Q: The target is a TfoX N-terminal domain-containing protein from Rhodospirillales: MNDHKDSFSQYILEQLAPLGELKIGRFFGGKSIKYQNKQFCMLMKNRLYFRVSRNNLSDYLDNGSEPFSYLTKNGRVQVKKYYEVPADVLDDIDALRTWAKRAIEAAFK

The starting binder is a nanobody, numbered sequentially along its chain: QLQLVESGGGLVQAGGSMRLSCAASRNFEDLVVGWHRQAPGKQRELVAKILGDMELYADSVKGRFTISRDNTKNTVYLQMNSLKVEDTAVYYCAAETADGDDEYWGQGTQVTVSS

A: Every structure and binding outcome here is a prediction from a modelled interface, not a measurement.

Q: The first candidate changes the binder's Leu51 to Ile and Asp99 to Gly. Does that raise, lower or preserve binding?

A: It lowers predicted binding, so the starting design remains the baseline. Leu51, in CDR2, rests against the target's Phe28 and Tyr70. Asp99, in CDR3, forms a salt bridge with target Lys81 and a backbone hydrogen bond to Tyr82. Glycine removes that charge and may loosen the loop, but the candidate has no reliable pose, and neither substitution can be blamed alone.

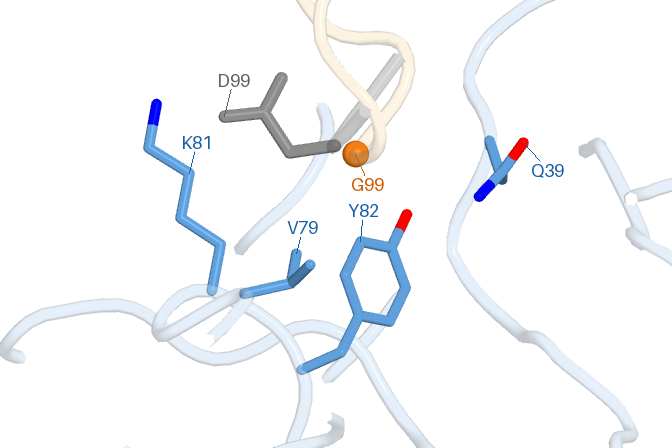
Asp99 to Gly, with the old side chain gray, the new residue orange, and target Gln39, Val79, Lys81 and Tyr82 blue. Throughout, dashed lines are the polar contacts of just the one model drawn; the discussion ignores those that don't recur across predictions.

Q: Does Gly52 to Ala, together with Asp101 to Trp, disrupt the binder's association with the target?

A: Yes, association is predicted to suffer. Gly52, in CDR2, only grazes target Tyr70, Leu71 and Thr72, while Asp101, in CDR3, forms salt bridges with target Arg51 and Lys81. The candidate cannot be placed with confidence, so its new contacts are unknown.

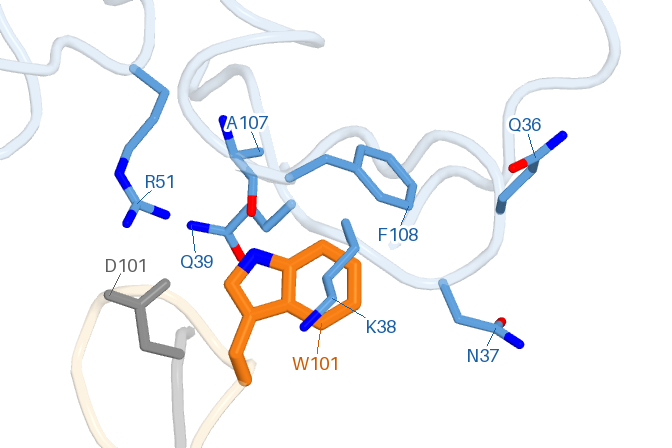
Asp101 to Trp, laid onto the baseline's pose, near target Lys38, Gln39, Arg51 and Phe108.

Q: Say what Asp101 to Trp does to the interaction on its own.

A: It loosens the modelled interaction, again leaving no trustworthy pose. A bulky, neutral indole cannot replace a carboxylate paired with the target's Arg51 and Lys81, which probably explains the loss.

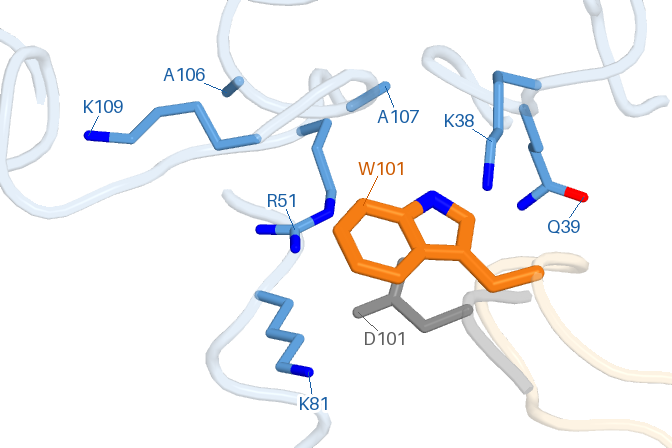
Asp101 to Trp, with target Lys38, Gln39, Arg51 and Lys81.

Q: Would you keep the Leu56 to Glu candidate or drop it?

A: Keep it; predicted binding improves, and it becomes the baseline. Leucine at this CDR2 position lies against target Arg26 and Phe28. Glutamate still touches Phe28, and adds a salt bridge with Arg26 and a hydrogen bond to the Phe28 backbone. It appears to satisfy polar groups that leucine can only cover.

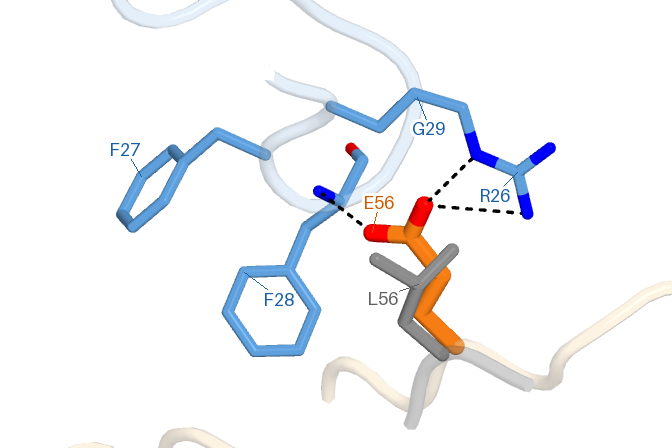
Leu56 to Glu, with target Arg26, Phe27, Phe28 and Gly29.

Q: Would Leu51 to Glu tighten or loosen the grip on the target?

A: Loosen it greatly, by the prediction. In this baseline, Leu51 sits among the target's Phe27, Phe28 and Tyr70. Glutamate yields no dependable pose, plausibly because burying a charge among aromatic rings is costly.

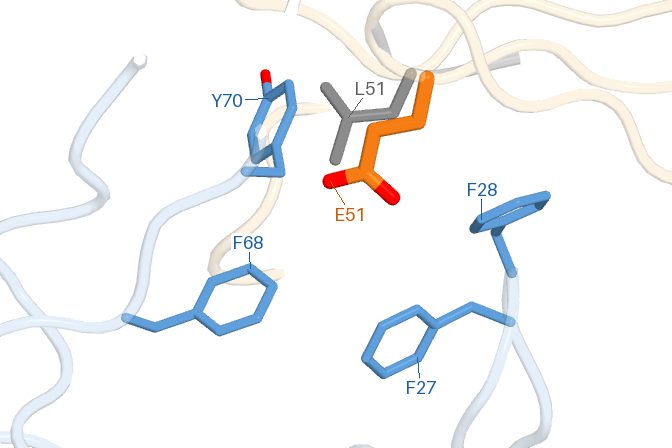
Leu51 to Glu, with target Phe27, Phe28, Phe68 and Tyr70.

Q: Indicate whether Glu55 to Thr raises, lowers or preserves binding.

A: It roughly preserves computed binding, and the baseline keeps Glu55. Either side chain at this CDR2 position merely brushes target Phe28, so there seems little to gain or lose.

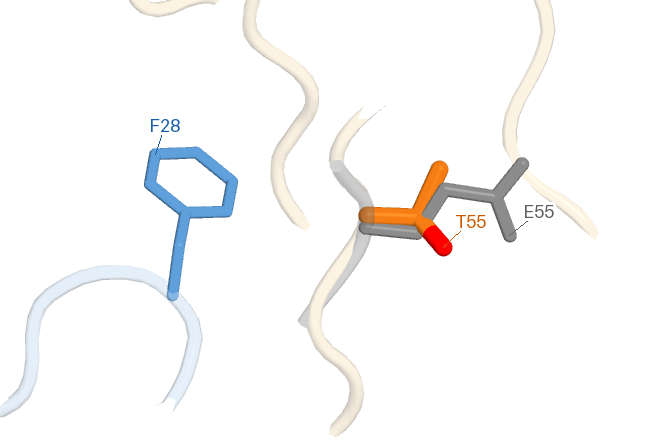
Glu55 to Thr, beside target Phe28.

Q: Does Asp53 to Leu disrupt the association?

A: No, predicted association is strongly promoted, and Leu53 joins Glu56 in the baseline. Aspartate at this CDR2 position contacts target Thr72 and shares a backbone-to-backbone hydrogen bond with Leu71. Leucine retains both and also packs against target Leu71 and Lys73. The gain likely comes from covering more nonpolar surface without having to strip water from a carboxylate.

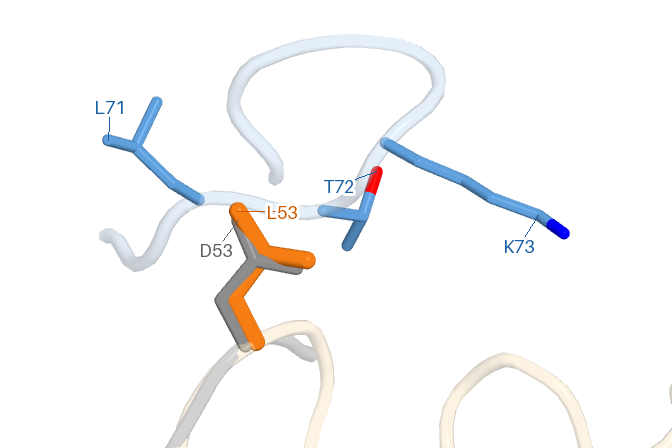
Asp53 to Leu, with target Leu71, Thr72 and Lys73.

Q: Say what Leu51 to Ile combined with Ala98 to Met does to the interaction.

A: Nothing notable; the modelled interaction holds, and neither substitution is carried forward. Ile51 meets target Phe28 and Tyr70 as leucine does. In CDR3, Ala98 hardly reaches the target, whereas methionine lies against its Phe27, Phe68, Tyr70 and Val79. Meanwhile, binder Leu53 loses its packing with target Lys73, and binder Asp99 with target Tyr82. Gains and losses may cancel, but the two substitutions' effects cannot be separated.

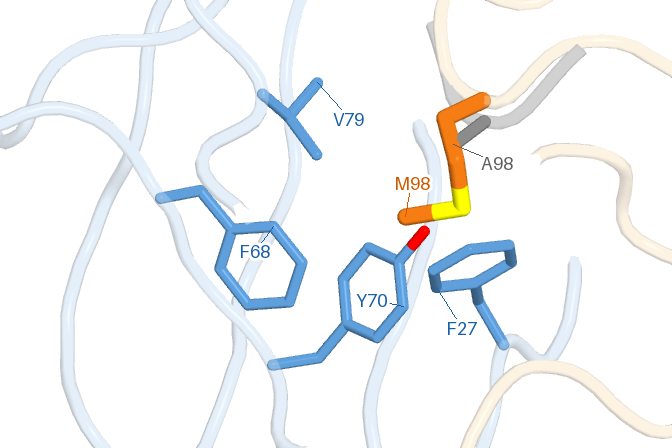
Ala98 to Met, with target Phe27, Phe68, Tyr70 and Val79.

Q: Would you keep or drop Glu56 to Phe?

A: Drop it; predicted binding suffers badly. Phenylalanine still leans on target Arg26 and Phe28 but gives up the salt bridge and the hydrogen bond, and binder Leu53 slips off target Lys73. With both leucine and phenylalanine trailing glutamate, the polar contacts seem to be what position 56 needs.

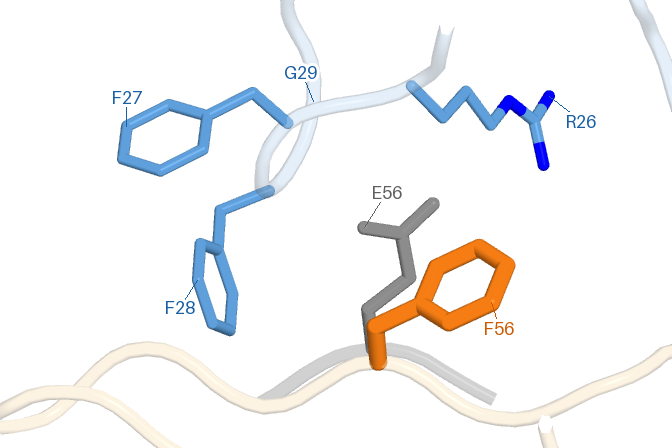
Glu56 to Phe, with target Arg26, Phe27, Phe28 and Gly29.

Q: Would Tyr57 to Phe tighten or loosen the grip?

A: Neither, the prediction suggests, so Tyr57 stays. This CDR2 tyrosine only skims target Arg26, and phenylalanine makes no lasting contact. The hydroxyl apparently contributes little.

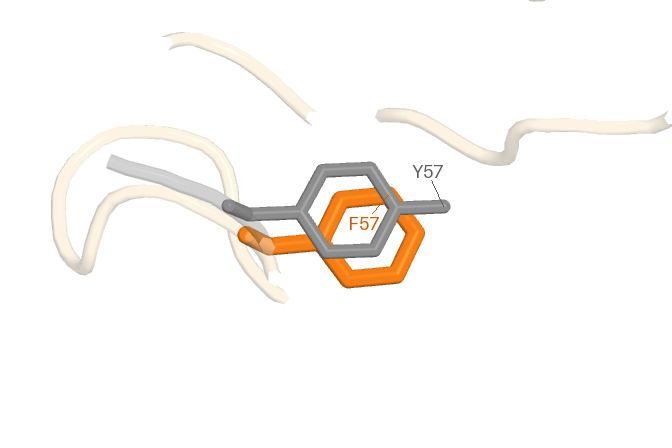
Tyr57 to Phe, with no target residue near enough to draw.

Q: Does Leu53 to Trp raise, lower or preserve binding?

A: It lowers computed binding sharply. Tryptophan keeps the backbone hydrogen bond and touches the same target residues, Leu71, Thr72 and Lys73, so the contacts do not explain the drop. The large, rigid ring may simply fit less well.

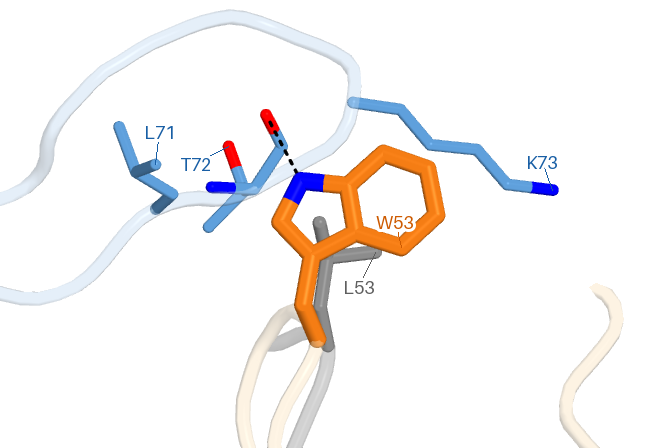
Leu53 to Trp, with target Leu71, Thr72 and Lys73.

Q: Does Asp102 to Tyr disrupt the association?

A: Yes, modelled association weakens. Neither residue at this CDR3 position holds a contact with the target, so there is no direct explanation. Binder Leu53 parts from target Lys73, but that also happens in the Ile51 and Met98 candidate without a net penalty. An effect on loop shape or overall charge is possible.

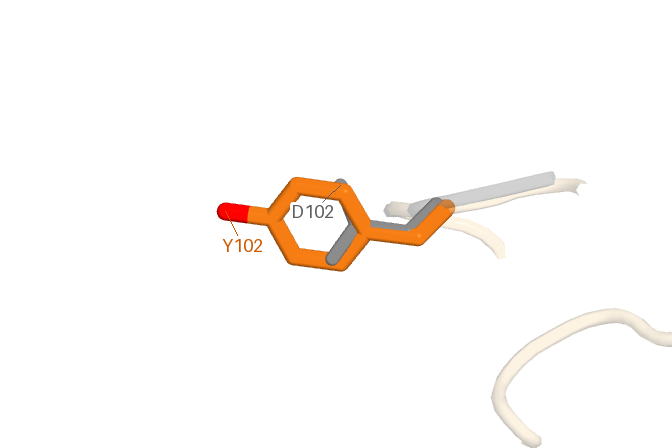
Asp102 to Tyr, with no target residue within drawing range.

Q: Say what Ala98 to Tyr does to the interaction.

A: It loosens the predicted interaction considerably. Alanine lightly touches target Phe27, Gln39, Tyr70 and Val79; tyrosine packs against Val79 and makes a backbone hydrogen bond to Gln39. Binder Asp101 trades its salt bridge with target Lys81 for one with Lys38, and binder Leu53 loses target Lys73. The ring may shift CDR3 where a flexible methionine can be accommodated.

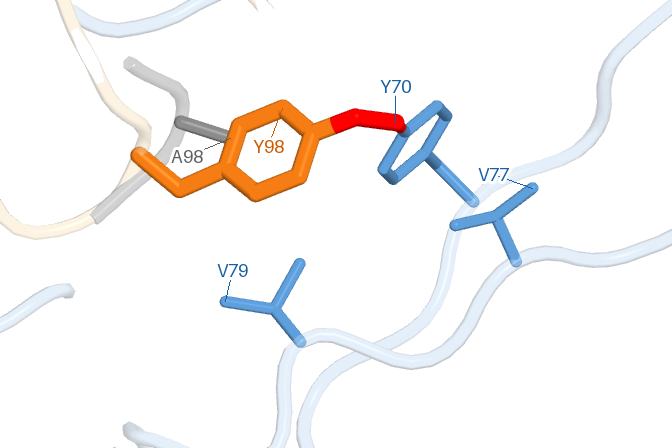
Ala98 to Tyr, with target Tyr70, Val77 and Val79.

Q: Would you keep the Leu51 to Val candidate or drop it?

A: Drop it; binding is expected to be much weaker. Valine still reaches target Phe28 and Tyr70, and only binder Leu53's contact with target Lys73 disappears, which hardly accounts for so large a loss. The shorter side chain probably fills the space between the rings less snugly.

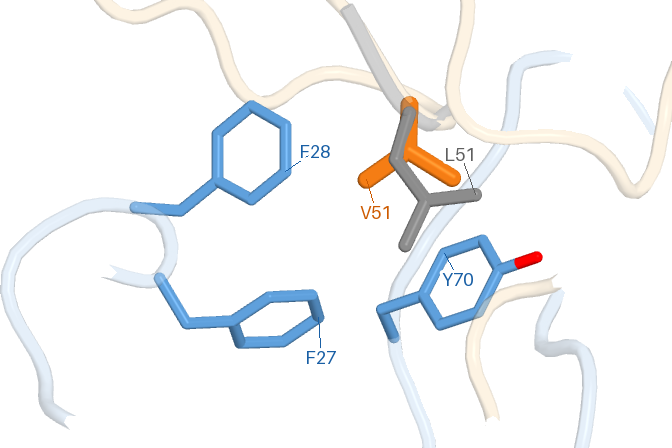
Leu51 to Val, with target Phe27, Phe28 and Tyr70.

Q: Would Leu51 to Phe tighten or loosen the grip?

A: Loosen it markedly, in the model. Phenylalanine adds target Phe27 and Phe68 to leucine's partners, and binder Val32 gains target Phe27, but binder Met54 comes away from target Tyr70. The ring may crowd the site and displace its neighbours, so touching more residues need not mean fitting better.

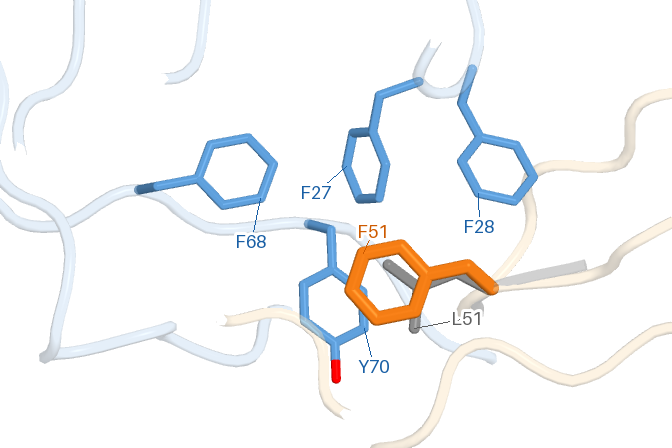
Leu51 to Phe, with target Phe27, Phe28, Phe68 and Tyr70.

Q: Indicate whether Lys49 to Ser raises, lowers or preserves binding.

A: It lowers predicted binding steeply. Lys49, in CDR2, lies along target Phe28 and donates a hydrogen bond to the Arg26 backbone, while serine scarcely reaches Phe28 and Gly29. Binder Glu56 also loses its salt bridge and hydrogen bond, suggesting that the lysine organizes this polar cluster. New packing of binder Val32 against target Phe27, and binder Leu46 against target Arg26, does not appear to compensate.

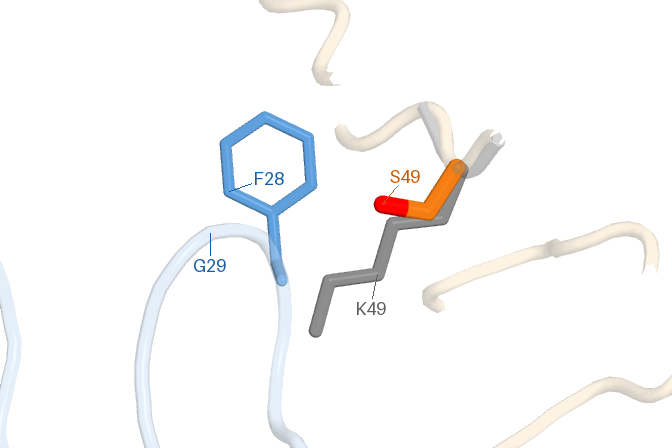
Lys49 to Ser, with the old binder laid onto the new pose, beside target Phe28 and Gly29.

Q: Does Asp30 to Lys, together with Val32 to Ile, disrupt the association?

A: No, predicted association is promoted, and both CDR1 substitutions enter the baseline. Asp30 only grazes target Tyr70, whereas lysine rests on target Val77, presumably through its hydrocarbon stem. Ile32 keeps valine's contact with target Phe28 and may cover it more fully. Binder Leu53 lets go of target Lys73, so that contact looks dispensable. Neither substitution can take the credit alone.

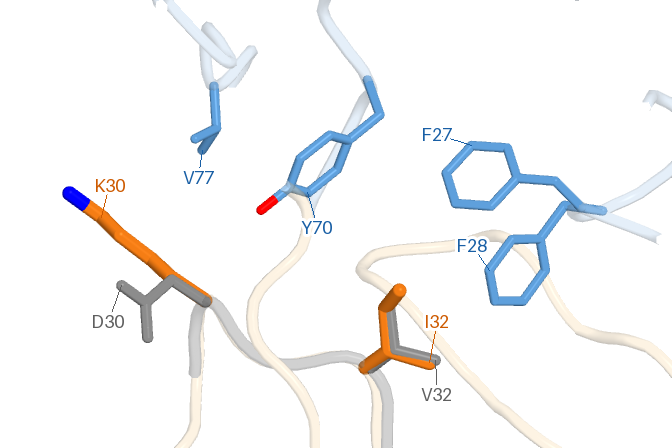
Asp30 to Lys and Val32 to Ile, with target Phe27, Phe28, Tyr70 and Val77.

Q: Which design is best overall?

A: The one carrying Lys30, Ile32, Leu53 and Glu56. It is predicted to bind far better than the start, and its interface is modelled with confidence.

Its sequence is: QLQLVESGGGLVQAGGSMRLSCAASRNFEKLIVGWHRQAPGKQRELVAKILGLMEEYADSVKGRFTISRDNTKNTVYLQMNSLKVEDTAVYYCAAETADGDDEYWGQGTQVTVSS

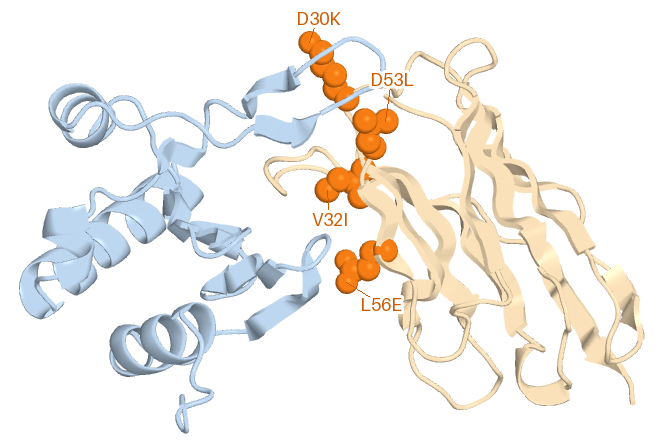
The final complex, with the target pale blue, the binder pale orange, and side chains that differ from the start as orange spheres.

Q: What does this target want from a binder?

A: The predictions favor closely fitted nonpolar side chains with polar anchors around them. The target's Phe28 and Tyr70 take the binder's Leu51 and Met54, with Ile32 also on Phe28. At binder position 51, leucine does far better than valine, phenylalanine or glutamate, while isoleucine is never tried alone. Position 53 likewise prefers leucine to aspartate or tryptophan against target Leu71 and Thr72. Binder Lys30, on target Val77, is favored in company with Ile32.

For anchors, the predictions favor binder Lys49 and Glu56 at target Arg26 and Phe28, and binder Asp101, probably with Asp99, at the basic patch of target Arg51 and Lys81. Binder positions 55 and 57 tolerate the substitutions tried. The predictions argue against removing the anchoring charges, burying a charge among the target's rings, and placing bulky aromatics at binder positions 51, 53, 56, 98, 101 or 102.